Interviewer: The target is an isochorismatase-like domain-containing protein from Actinomycetes.

Target sequence: MNDTIDWNVEIDTIRDLRARRTKVGPGTSPAVIVIDFQRAFTEHEKIGPGTAVALAHTNELLEAARAAGVPVIYAVMILDSLDDRMLAQRVRSSLTERCERGNPWTEISAAVPPAPTDHIVEKTVASAFYRTRLDDLLAELGVDELIFTGTSTSGCVRASVVDAAYRSFHISIVEECCDDFRTVSGEVSLWDMQDRFGDVVTKQWVLDRFEAMQGADAEALAEATAELA

Starting binder sequence: MSPDEIQREFEQKKFDSPEELAEAFLDAYFENSDILDEDAYSSEEEVDNALMGLGLKLLTLFVKHGYNYSLDEAYKIVKDHYIKKMEEK

Predicted structure:
């Protein structure tokens, strides 16, 4: 037997263990946050397996979120200054070149187009919270849960999840909607985040939840209207 | 010419139809990459992922030229073009 690890077997094992983990549970007033689904991170010449699939899953989720009245927030890396570039150097050099304001590579992926009702938060580092307006926006929206999508699972998603956890948000991380350059790194990061910070959930679980919210809202409106009559 | 340079060039070109854009872009991209070289890829999955990534690039071009396409539609166009080119080898 050679020394080579079969990463497909290891990934299957991690997924199975993760699926069995008891969940903490959702909040009552969620927002969906989309981390760095920009051309700079999704149109790389040799993108990781699953980027397009993750984008398709995410777009479906975003459409459902909007239909349910759940806020959608895009976090995008935009660098305005030399100081921003110096701070961002820890990520990757190609990242800093493609994330300068005005560069077409900063554009949100056409696969997950923003709607007019959506919010955009600009960031300069991995975490969507670090020196951004996200804290103020979430307070204004009355949000108690973040539903995470985006890239990379091991990088900007994880950094943002950690900061959300330290702010006492309920956290749902949608496994099909998170992408990473390296499949192993992404799967391990989902496991680590579930162990310490939030719940890893399926897209379908979230879609079912959004559908239930629409039903409950319709019933509540009908009851309120009938009482007023 | 690098793939990024090809993408930038095609964002600025003018086309009479989405079919013309797609064919010209994919021909240019295939001539300047190793996508048709089966030895450059270790699996069908690796090739398919590259085609999906190219689908994202094509979708961006469609949107910038005012054409209304989905990711699935762009990916299908790429995959069909790939199969055609592989059969011509």
């Amino acid at each position: 037997m050679n020394d080579t690890i079969d990463w497909n077997v290891e990934i299957d094992t991690i997924r199975d263990l993760r699926a069995r983990r008891t969940k903490v549970g959702p909040g009552t007033s969620p927002a969906v946050i989309v981390i760095d689904f920009q051309r700079a991170f999704t149109e790389h010449e040799k993108i990781g397996p699953g980027t397009a699939v993750a984008l398709a899953h995410t777009n479906e989720l975003l459409e459902a979120a909007r239909a349910a009245g759940v806020p959608v927030i895009y976090a995008v890396m935009i660098l305005d200054s030399l100081d921003d570039r110096m701070l961002a150097q820890r990520v990757r050099s190609s990242l800093t070149e493609r994330c300068e304001r005005g560069n077409p590579w900063t554009e949100i992926s056409a696969a997950v187009p923003p709607a007019p009702t959506d919010h955009i938060v600009e960031k300069t580092v991995a975490s969507a919270f670090y020196r951004t307006r996200l804290d103020d926006l979430l307070a204004e929206l009355g949000v108690d849960e973040l539903i995470f999508t985006g890239t990379s699972t091991s990088g900007c998603v994880r950094a943002s999840v950690v900061d959300a956890a330290y702010r006492s948000f309920h956290i749902s991380i949608v496994e099909e909607c998170c992408d990473d350059f390296r499949t192993v790194s992404g799967e391990v990061s989902l496991w680590d985040m579930q162990d310490r910070f939030g719940d890893v959930v399926t897209k379908q679980w979230v879609l079912d939840r959004f559908e239930a919210m629409q039903g409950a809202d319709a019933e509540a409106l009908a009851e309120a209207t009938a009482e007023l009559a | 010419m690098s793939p990024d340079e090809i993408q930038r060039e095609f964002e600025q070109k003018k086309f009479d139809s989405p079919e013309e854009l797609a064919e010209a872009f994919l021909d240019a991209y295939f001539e300047n990459s190793d996508i048709l070289d089966e030895d450059a890829y270790s699996s069908e999955e690796e090739v398919d992922n590259a085609l999906m990534g190219l689908g994202l690039k094509l979708l961006t071009l469609f949107v910038k030229h005012g054409y209304n396409y989905s990711l699935d539609e762009a990916y299908k166009i790429v995959k069909d073009h790939y199969i055609k080119k592989m059969e011509e080898k």

Designer: All the structures and outcomes here are computed predictions, with no experimental test behind them.

Interviewer: The first step is Lys64Met, in the binder's third helix. What happens?

Designer: Predicted binding is reduced. Lys64 forms a salt bridge with the target's Glu107, though it also lies near the target's positive Arg39. Methionine removes that repulsion but loses the bridge and only grazes Arg39, which suggests the charge is worth keeping.

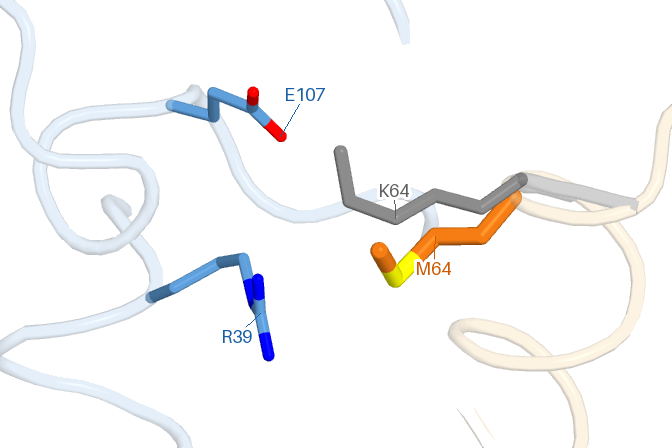
Lys64Met is shown with the old side chain in gray, the new one in orange, and target residues Arg39 and Glu107 in blue. Dashes in these pictures mark polar contacts in a single prediction; the description keeps to bonds found in a majority of the models.

Interviewer: What about Asp4Pro, Tyr29Ser and Leu56Met together?

Designer: That is a much poorer predicted binder than the start, with no reliable placement on the target. Originally, the binder's Asp4 pairs with target Arg98, its Leu56 rests on target Ala52 and Leu55, and its Tyr29 makes no lasting contact. Proline may disturb the first helix, but the effects cannot be separated.

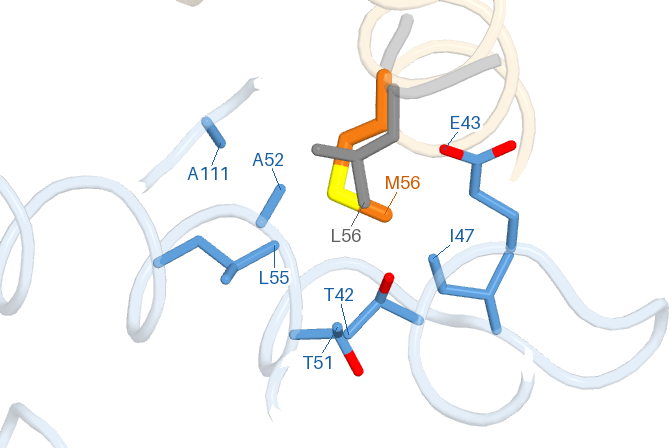
Leu56Met appears among target residues including Glu43, Ala52 and Leu55.

Interviewer: And Thr60Ala, in the third helix?

Designer: It is expected to hurt badly, so the start stays. Thr60 lies against the target's Arg39 and hydrogen-bonds to its Glu43. Alanine lacks the hydroxyl for that bond, which may be why no dependable complex emerges.

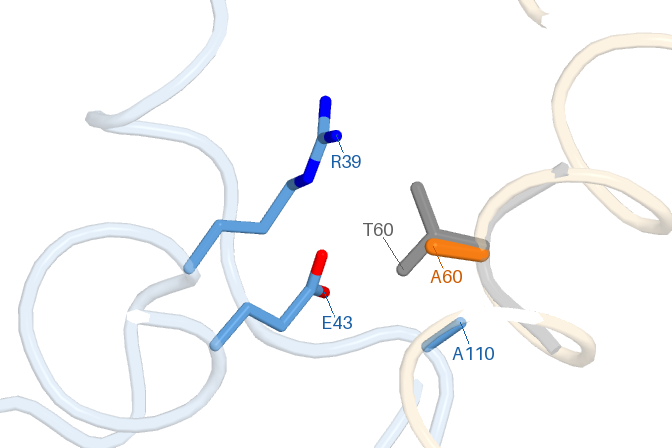
Thr60Ala is drawn with target residues Arg39, Glu43 and Ala110.

Interviewer: How does Leu56Val fare, one turn back along that helix?

Designer: Predicted binding is greatly improved, making this the best design so far. Valine keeps leucine's contacts with target Ala52 and Leu55 and adds one with Glu43. A shorter hydrophobic side chain may let the helix settle more snugly.

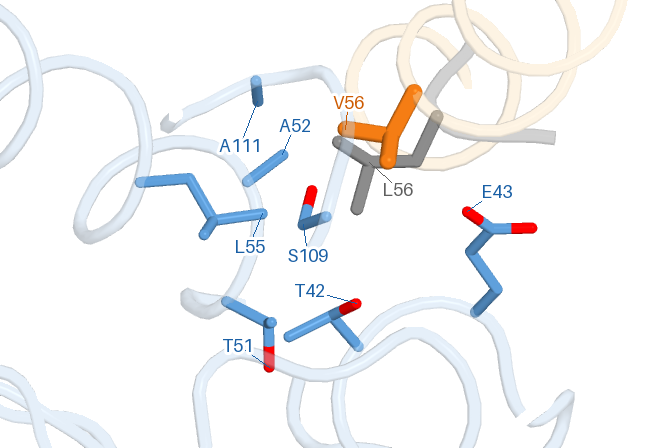
Leu56Val is shown with target residues including Glu43, Ala52 and Leu55.

Interviewer: With Val56 carried forward, what does Asp4Tyr do?

Designer: It gives a poorer predicted binder. Asp4 touches the target's Trp105 and forms a salt bridge with its Arg98, despite the target's negative Glu45 nearby. Tyrosine lies against all three and makes hydrogen bonds, but cannot form the bridge. The extra contacts seem not to make up for losing a small, charged residue.

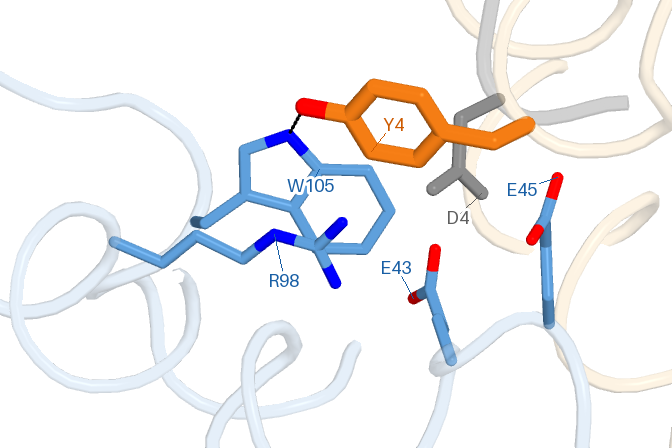
Asp4Tyr appears beside target residues Glu43, Glu45, Arg98 and Trp105.

Interviewer: The next step combines Met52Val, Leu59Phe and Leu71Ile. What is the result?

Designer: Predicted binding is sharply reduced, and the binder's position becomes uncertain. In the best design so far, Met52 covers target Ala52 and Val53, Leu59 covers target Ala110 and Ala111, and Leu71, in the binder's fourth helix, meets target Ala56. All the replacements are hydrophobic, so shape probably matters, though no single edit can be blamed.

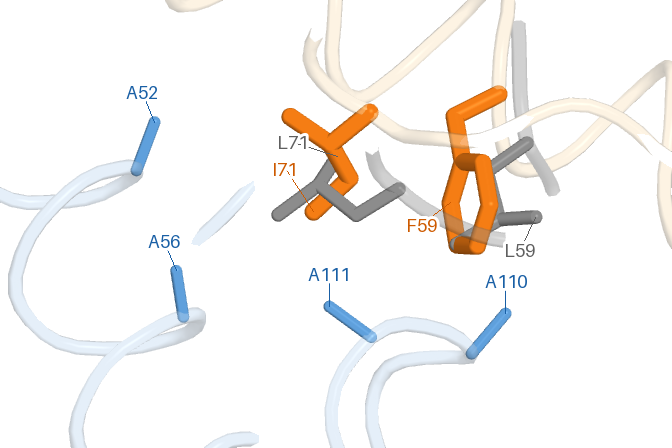
Leu59Phe and Leu71Ile are drawn with target residues Ala52, Ala56, Ala110 and Ala111.

Interviewer: What does Val56Met do alone?

Designer: It makes a far poorer predicted binder. Methionine still reaches the target's Ala52 and Leu55 but trades Glu43 for Thr51. Meanwhile, binder Met52 loses target Val53, and binder Leu71 loses target Ala56. The longer side chain seems to disturb its neighbors' fit.

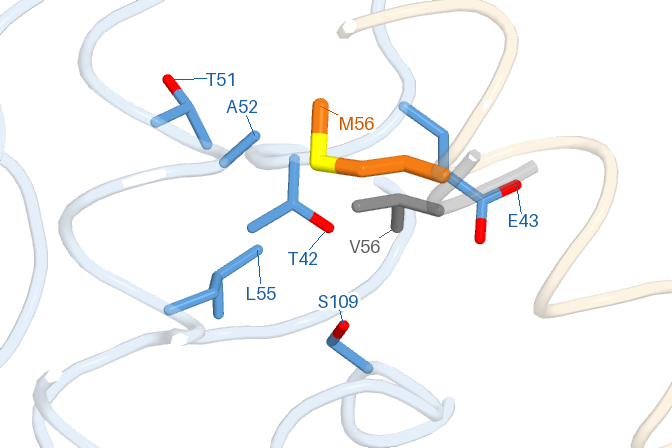
Val56Met is shown with target residues including Glu43, Thr51, Ala52 and Leu55.

Interviewer: And Asn49Met with Leu59Val and Leu71Glu?

Designer: Together they are expected to hurt severely, and no trustworthy arrangement of the complex results. Beforehand, the binder's Asn49 touches target Pro49 and hydrogen-bonds to its backbone, while both leucines sit on target alanines. Losing that bond, shortening one leucine or putting a charge in place of the other could each contribute.

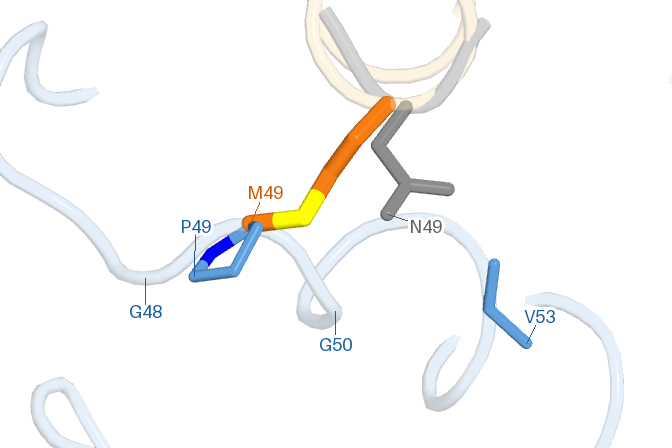
Asn49Met, laid onto the earlier design's pose, appears with target residues Gly48, Pro49, Gly50 and Val53.

Interviewer: What about Met52Leu, in the third helix?

Designer: Predicted binding is improved, and the edit is kept. Leucine touches the same target residues, Ala52 and Val53, while the binder's Asp4 gains contact with target Glu45. A less flexible side chain may suit this patch, but the local contacts do not explain the gain.

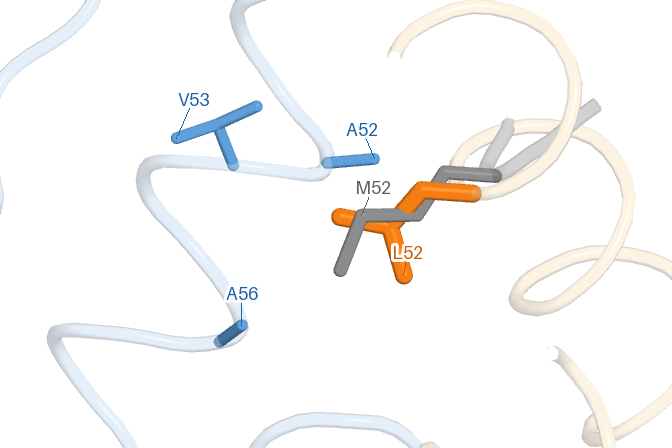
Met52Leu is drawn with target residues Ala52, Val53 and Ala56.

Interviewer: From there, how do Asp4Leu, Glu46Asp and Leu71Gln fare?

Designer: They yield a much poorer predicted binder. Leu4 keeps the target's Trp105 but loses its Glu45 and Arg98. Gln71 adds hydrogen bonds to the backbone of target Ala52 and Ala56, yet binder Leu52 comes away from its patch. Binder position 46 has no stable contact either way. The damage could arise at either end of the interface.

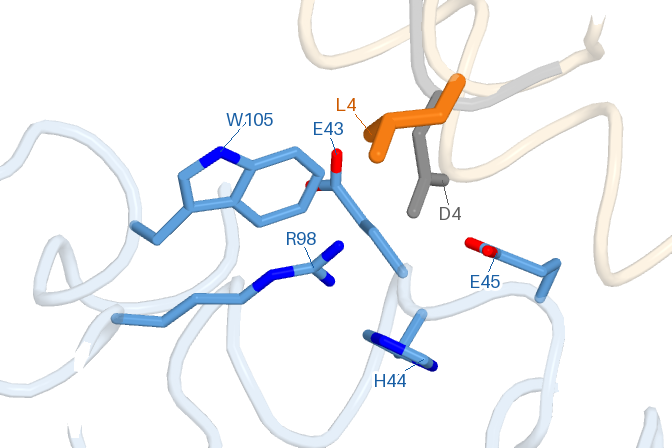
Asp4Leu appears with target residues including Glu45, Arg98 and Trp105.

Interviewer: What does Val56Met do now that Leu52 is present?

Designer: Predicted binding is again greatly reduced. Valine nestles against target Glu43, Ala52 and Leu55, whereas the methionine variant cannot be placed with confidence. Since valine also outdoes leucine, the site appears to favor a compact side chain.

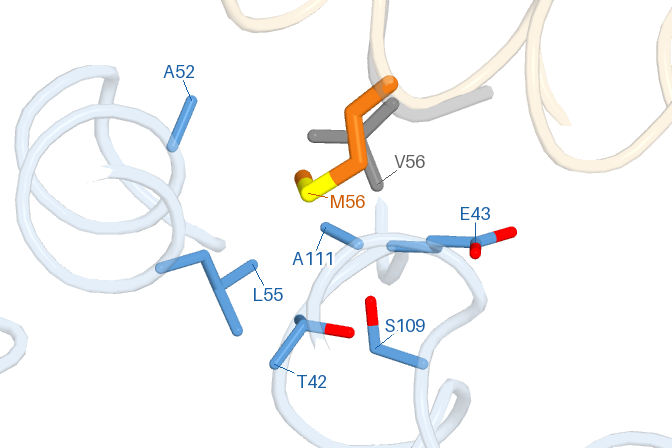
Val56Met is drawn among target residues including Glu43, Ala52 and Leu55.

Interviewer: How about Pro3Leu, Arg8Phe and Asn49Val?

Designer: This set is expected to help, and all three join the best design so far. In the binder's first helix, Pro3 only skims target Glu45, while Leu3 lies against it and hydrogen-bonds through its own backbone, plausibly using the amide hydrogen that proline lacks. Arg8 has no consistent partner, but Phe8 rests on target Pro104 and Trp105. Val49 keeps asparagine's contacts with target Pro49 and Val53.

Binder Ser2 also gains a hydrogen bond to target Glu45, and binder Asp4 gains one to target His44 while losing its bridge to Arg98. The credit belongs to the edits as a group.

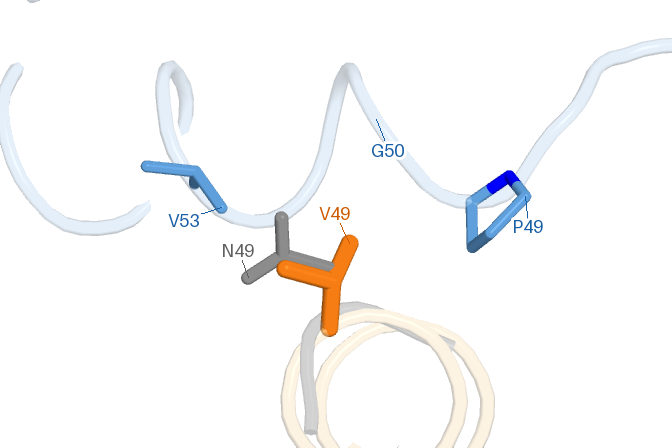
Asn49Val is shown with target residues Pro49, Gly50 and Val53.

Interviewer: What follows from Ser2Lys, Leu59Ile and Thr60His?

Designer: Predicted binding is heavily reduced. Lys2 loses serine's bond to target Glu45, and Ile59 holds target Ala110 but not Ala111. His60 hydrogen-bonds to target Arg39 and Glu107 in place of Glu43. The binder's Asp4 also regains target Arg98 while giving up its bonds to His44 and Glu45. The new partners apparently fail to replace the old, though each edit's share is unknown.

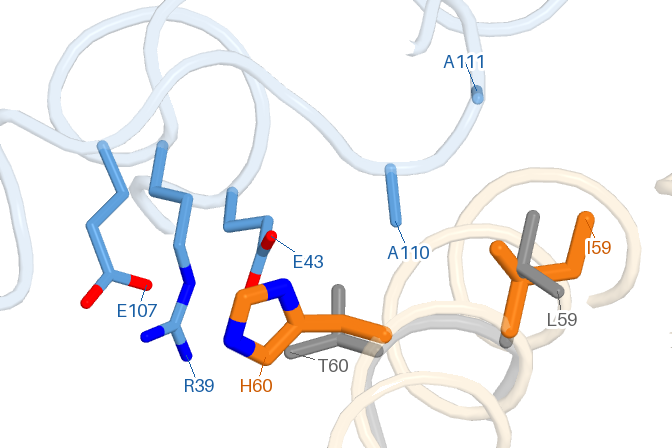
Thr60His and Leu59Ile appear with target residues Arg39, Glu43, Glu107, Ala110 and Ala111.

Interviewer: And Leu71Val by itself?

Designer: That is a poorer predicted binder. Leucine reaches the target's Ala56, whereas valine loses it and merely brushes Ala111. The same shortening that helps at binder position 56 seems to leave this side chain without enough reach.

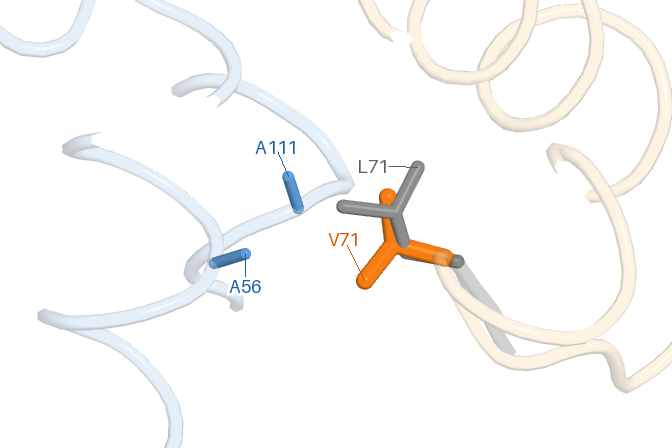
Leu71Val is drawn with target residues Ala56 and Ala111.

Interviewer: How does Asp4Tyr behave alongside Leu3 and Phe8?

Designer: It is expected to hurt here too. Tyrosine leans on target Arg98 and Trp105 and hydrogen-bonds to the latter. However, aspartate's bonds to target His44 and the Glu45 backbone disappear, as does the bond from binder Ser2 to Glu45. This time there is no Arg98 salt bridge to lose, so aspartate's fit in this polar site is a likelier explanation for both results.

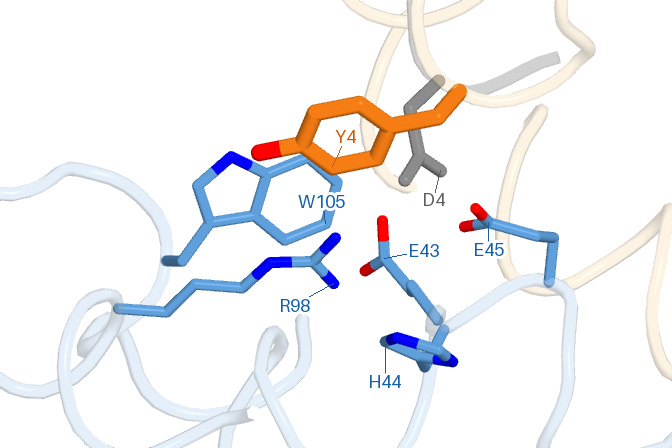
Asp4Tyr is shown with target residues including His44, Glu45, Arg98 and Trp105.

Interviewer: What happens with Val56Lys, Thr60Trp and Leu71Phe?

Designer: Predicted binding is greatly reduced, with no credible bound arrangement. Lysine brings length and charge to valine's site by target Ala52 and Leu55, tryptophan removes the hydroxyl that bonds to target Glu43, and phenylalanine adds bulk by target Ala56. Crowding is plausible, but no edit is isolated.

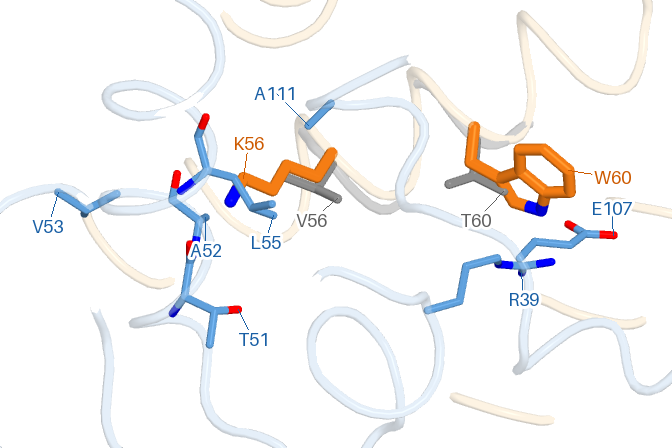
Val56Lys and Thr60Trp, laid onto the earlier design's pose, appear with target residues including Arg39, Ala52, Leu55 and Glu107.

Interviewer: What about Thr60Ala on the best design so far?

Designer: It gives a poorer predicted binder, though the drop is less drastic than when the start receives this edit. Alanine loses threonine's hydrogen bond to target Glu43 and makes only glancing contact with target Arg39, Glu43 and Ala110. Binder Ser2 loses its bond to target Glu45, while binder Asp4 gains one through its own backbone. The missing hydroxyl is the likely cause, and the improved interface elsewhere may cushion the loss.

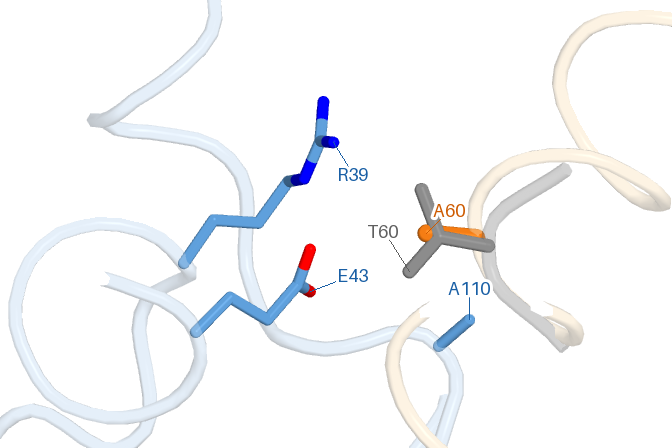
Thr60Ala is shown beside target residues Arg39, Glu43 and Ala110.

Interviewer: How do Asp4Tyr, Lys57Leu and Leu59Phe fare together?

Designer: They are expected to hurt greatly, and the binder has no reliable placement. Tyrosine is already unfavorable alone. Leucine cannot make Lys57's side-chain hydrogen bond to the backbone of target Glu43, and phenylalanine may crowd target Ala110 and Ala111, but their shares are unclear.

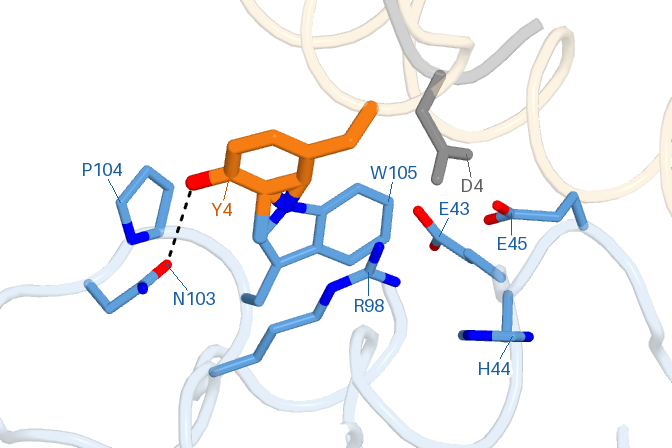
Asp4Tyr is drawn among target residues including His44, Glu45, Arg98 and Trp105.

Interviewer: Which design comes out best overall, and how does it compare with the start?

Designer: The one carrying Pro3Leu, Arg8Phe, Asn49Val, Met52Leu and Leu56Val. It is a far better predicted binder than the start, with a confidently modelled interface.

Its sequence is: MSLDEIQFEFEQKKFDSPEELAEAFLDAYFENSDILDEDAYSSEEEVDVALLGLGVKLLTLFVKHGYNYSLDEAYKIVKDHYIKKMEEK

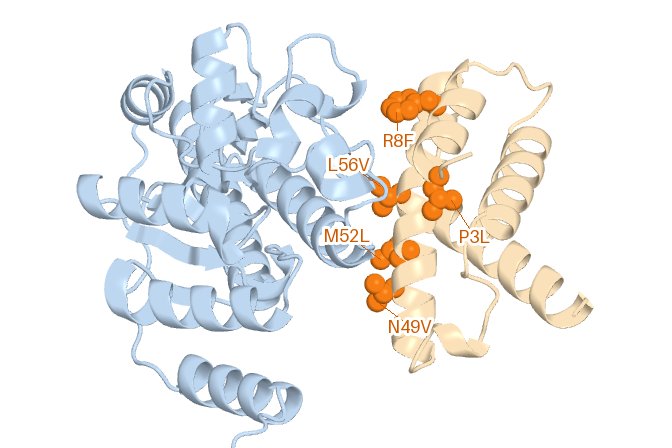
The whole final complex shows the target in pale blue and the binder in pale orange, with side chains that differ from the start as orange spheres.

Interviewer: What does this target want from a binder?

Designer: The predictions favor hydrophobic side chains of well-matched size on the binder: compact Val56 against target Glu43, Ala52 and Leu55; Leu52 on target Ala52 and Val53; and Leu71 reaching target Ala56. Less directly, combined edits support keeping Leu59 on target Ala110 and Ala111, and adding binder Leu3, Phe8 and Val49 as a set.

Among the binder's polar residues, the predictions favor Thr60 bonding to target Glu43, Asp4 beside target His44 and Glu45, and Lys64 paired with target Glu107. They argue against lengthening binder position 56, shortening 71, removing the hydroxyl at 60 or the charge at 64, and putting tyrosine at 4, even when it adds contacts.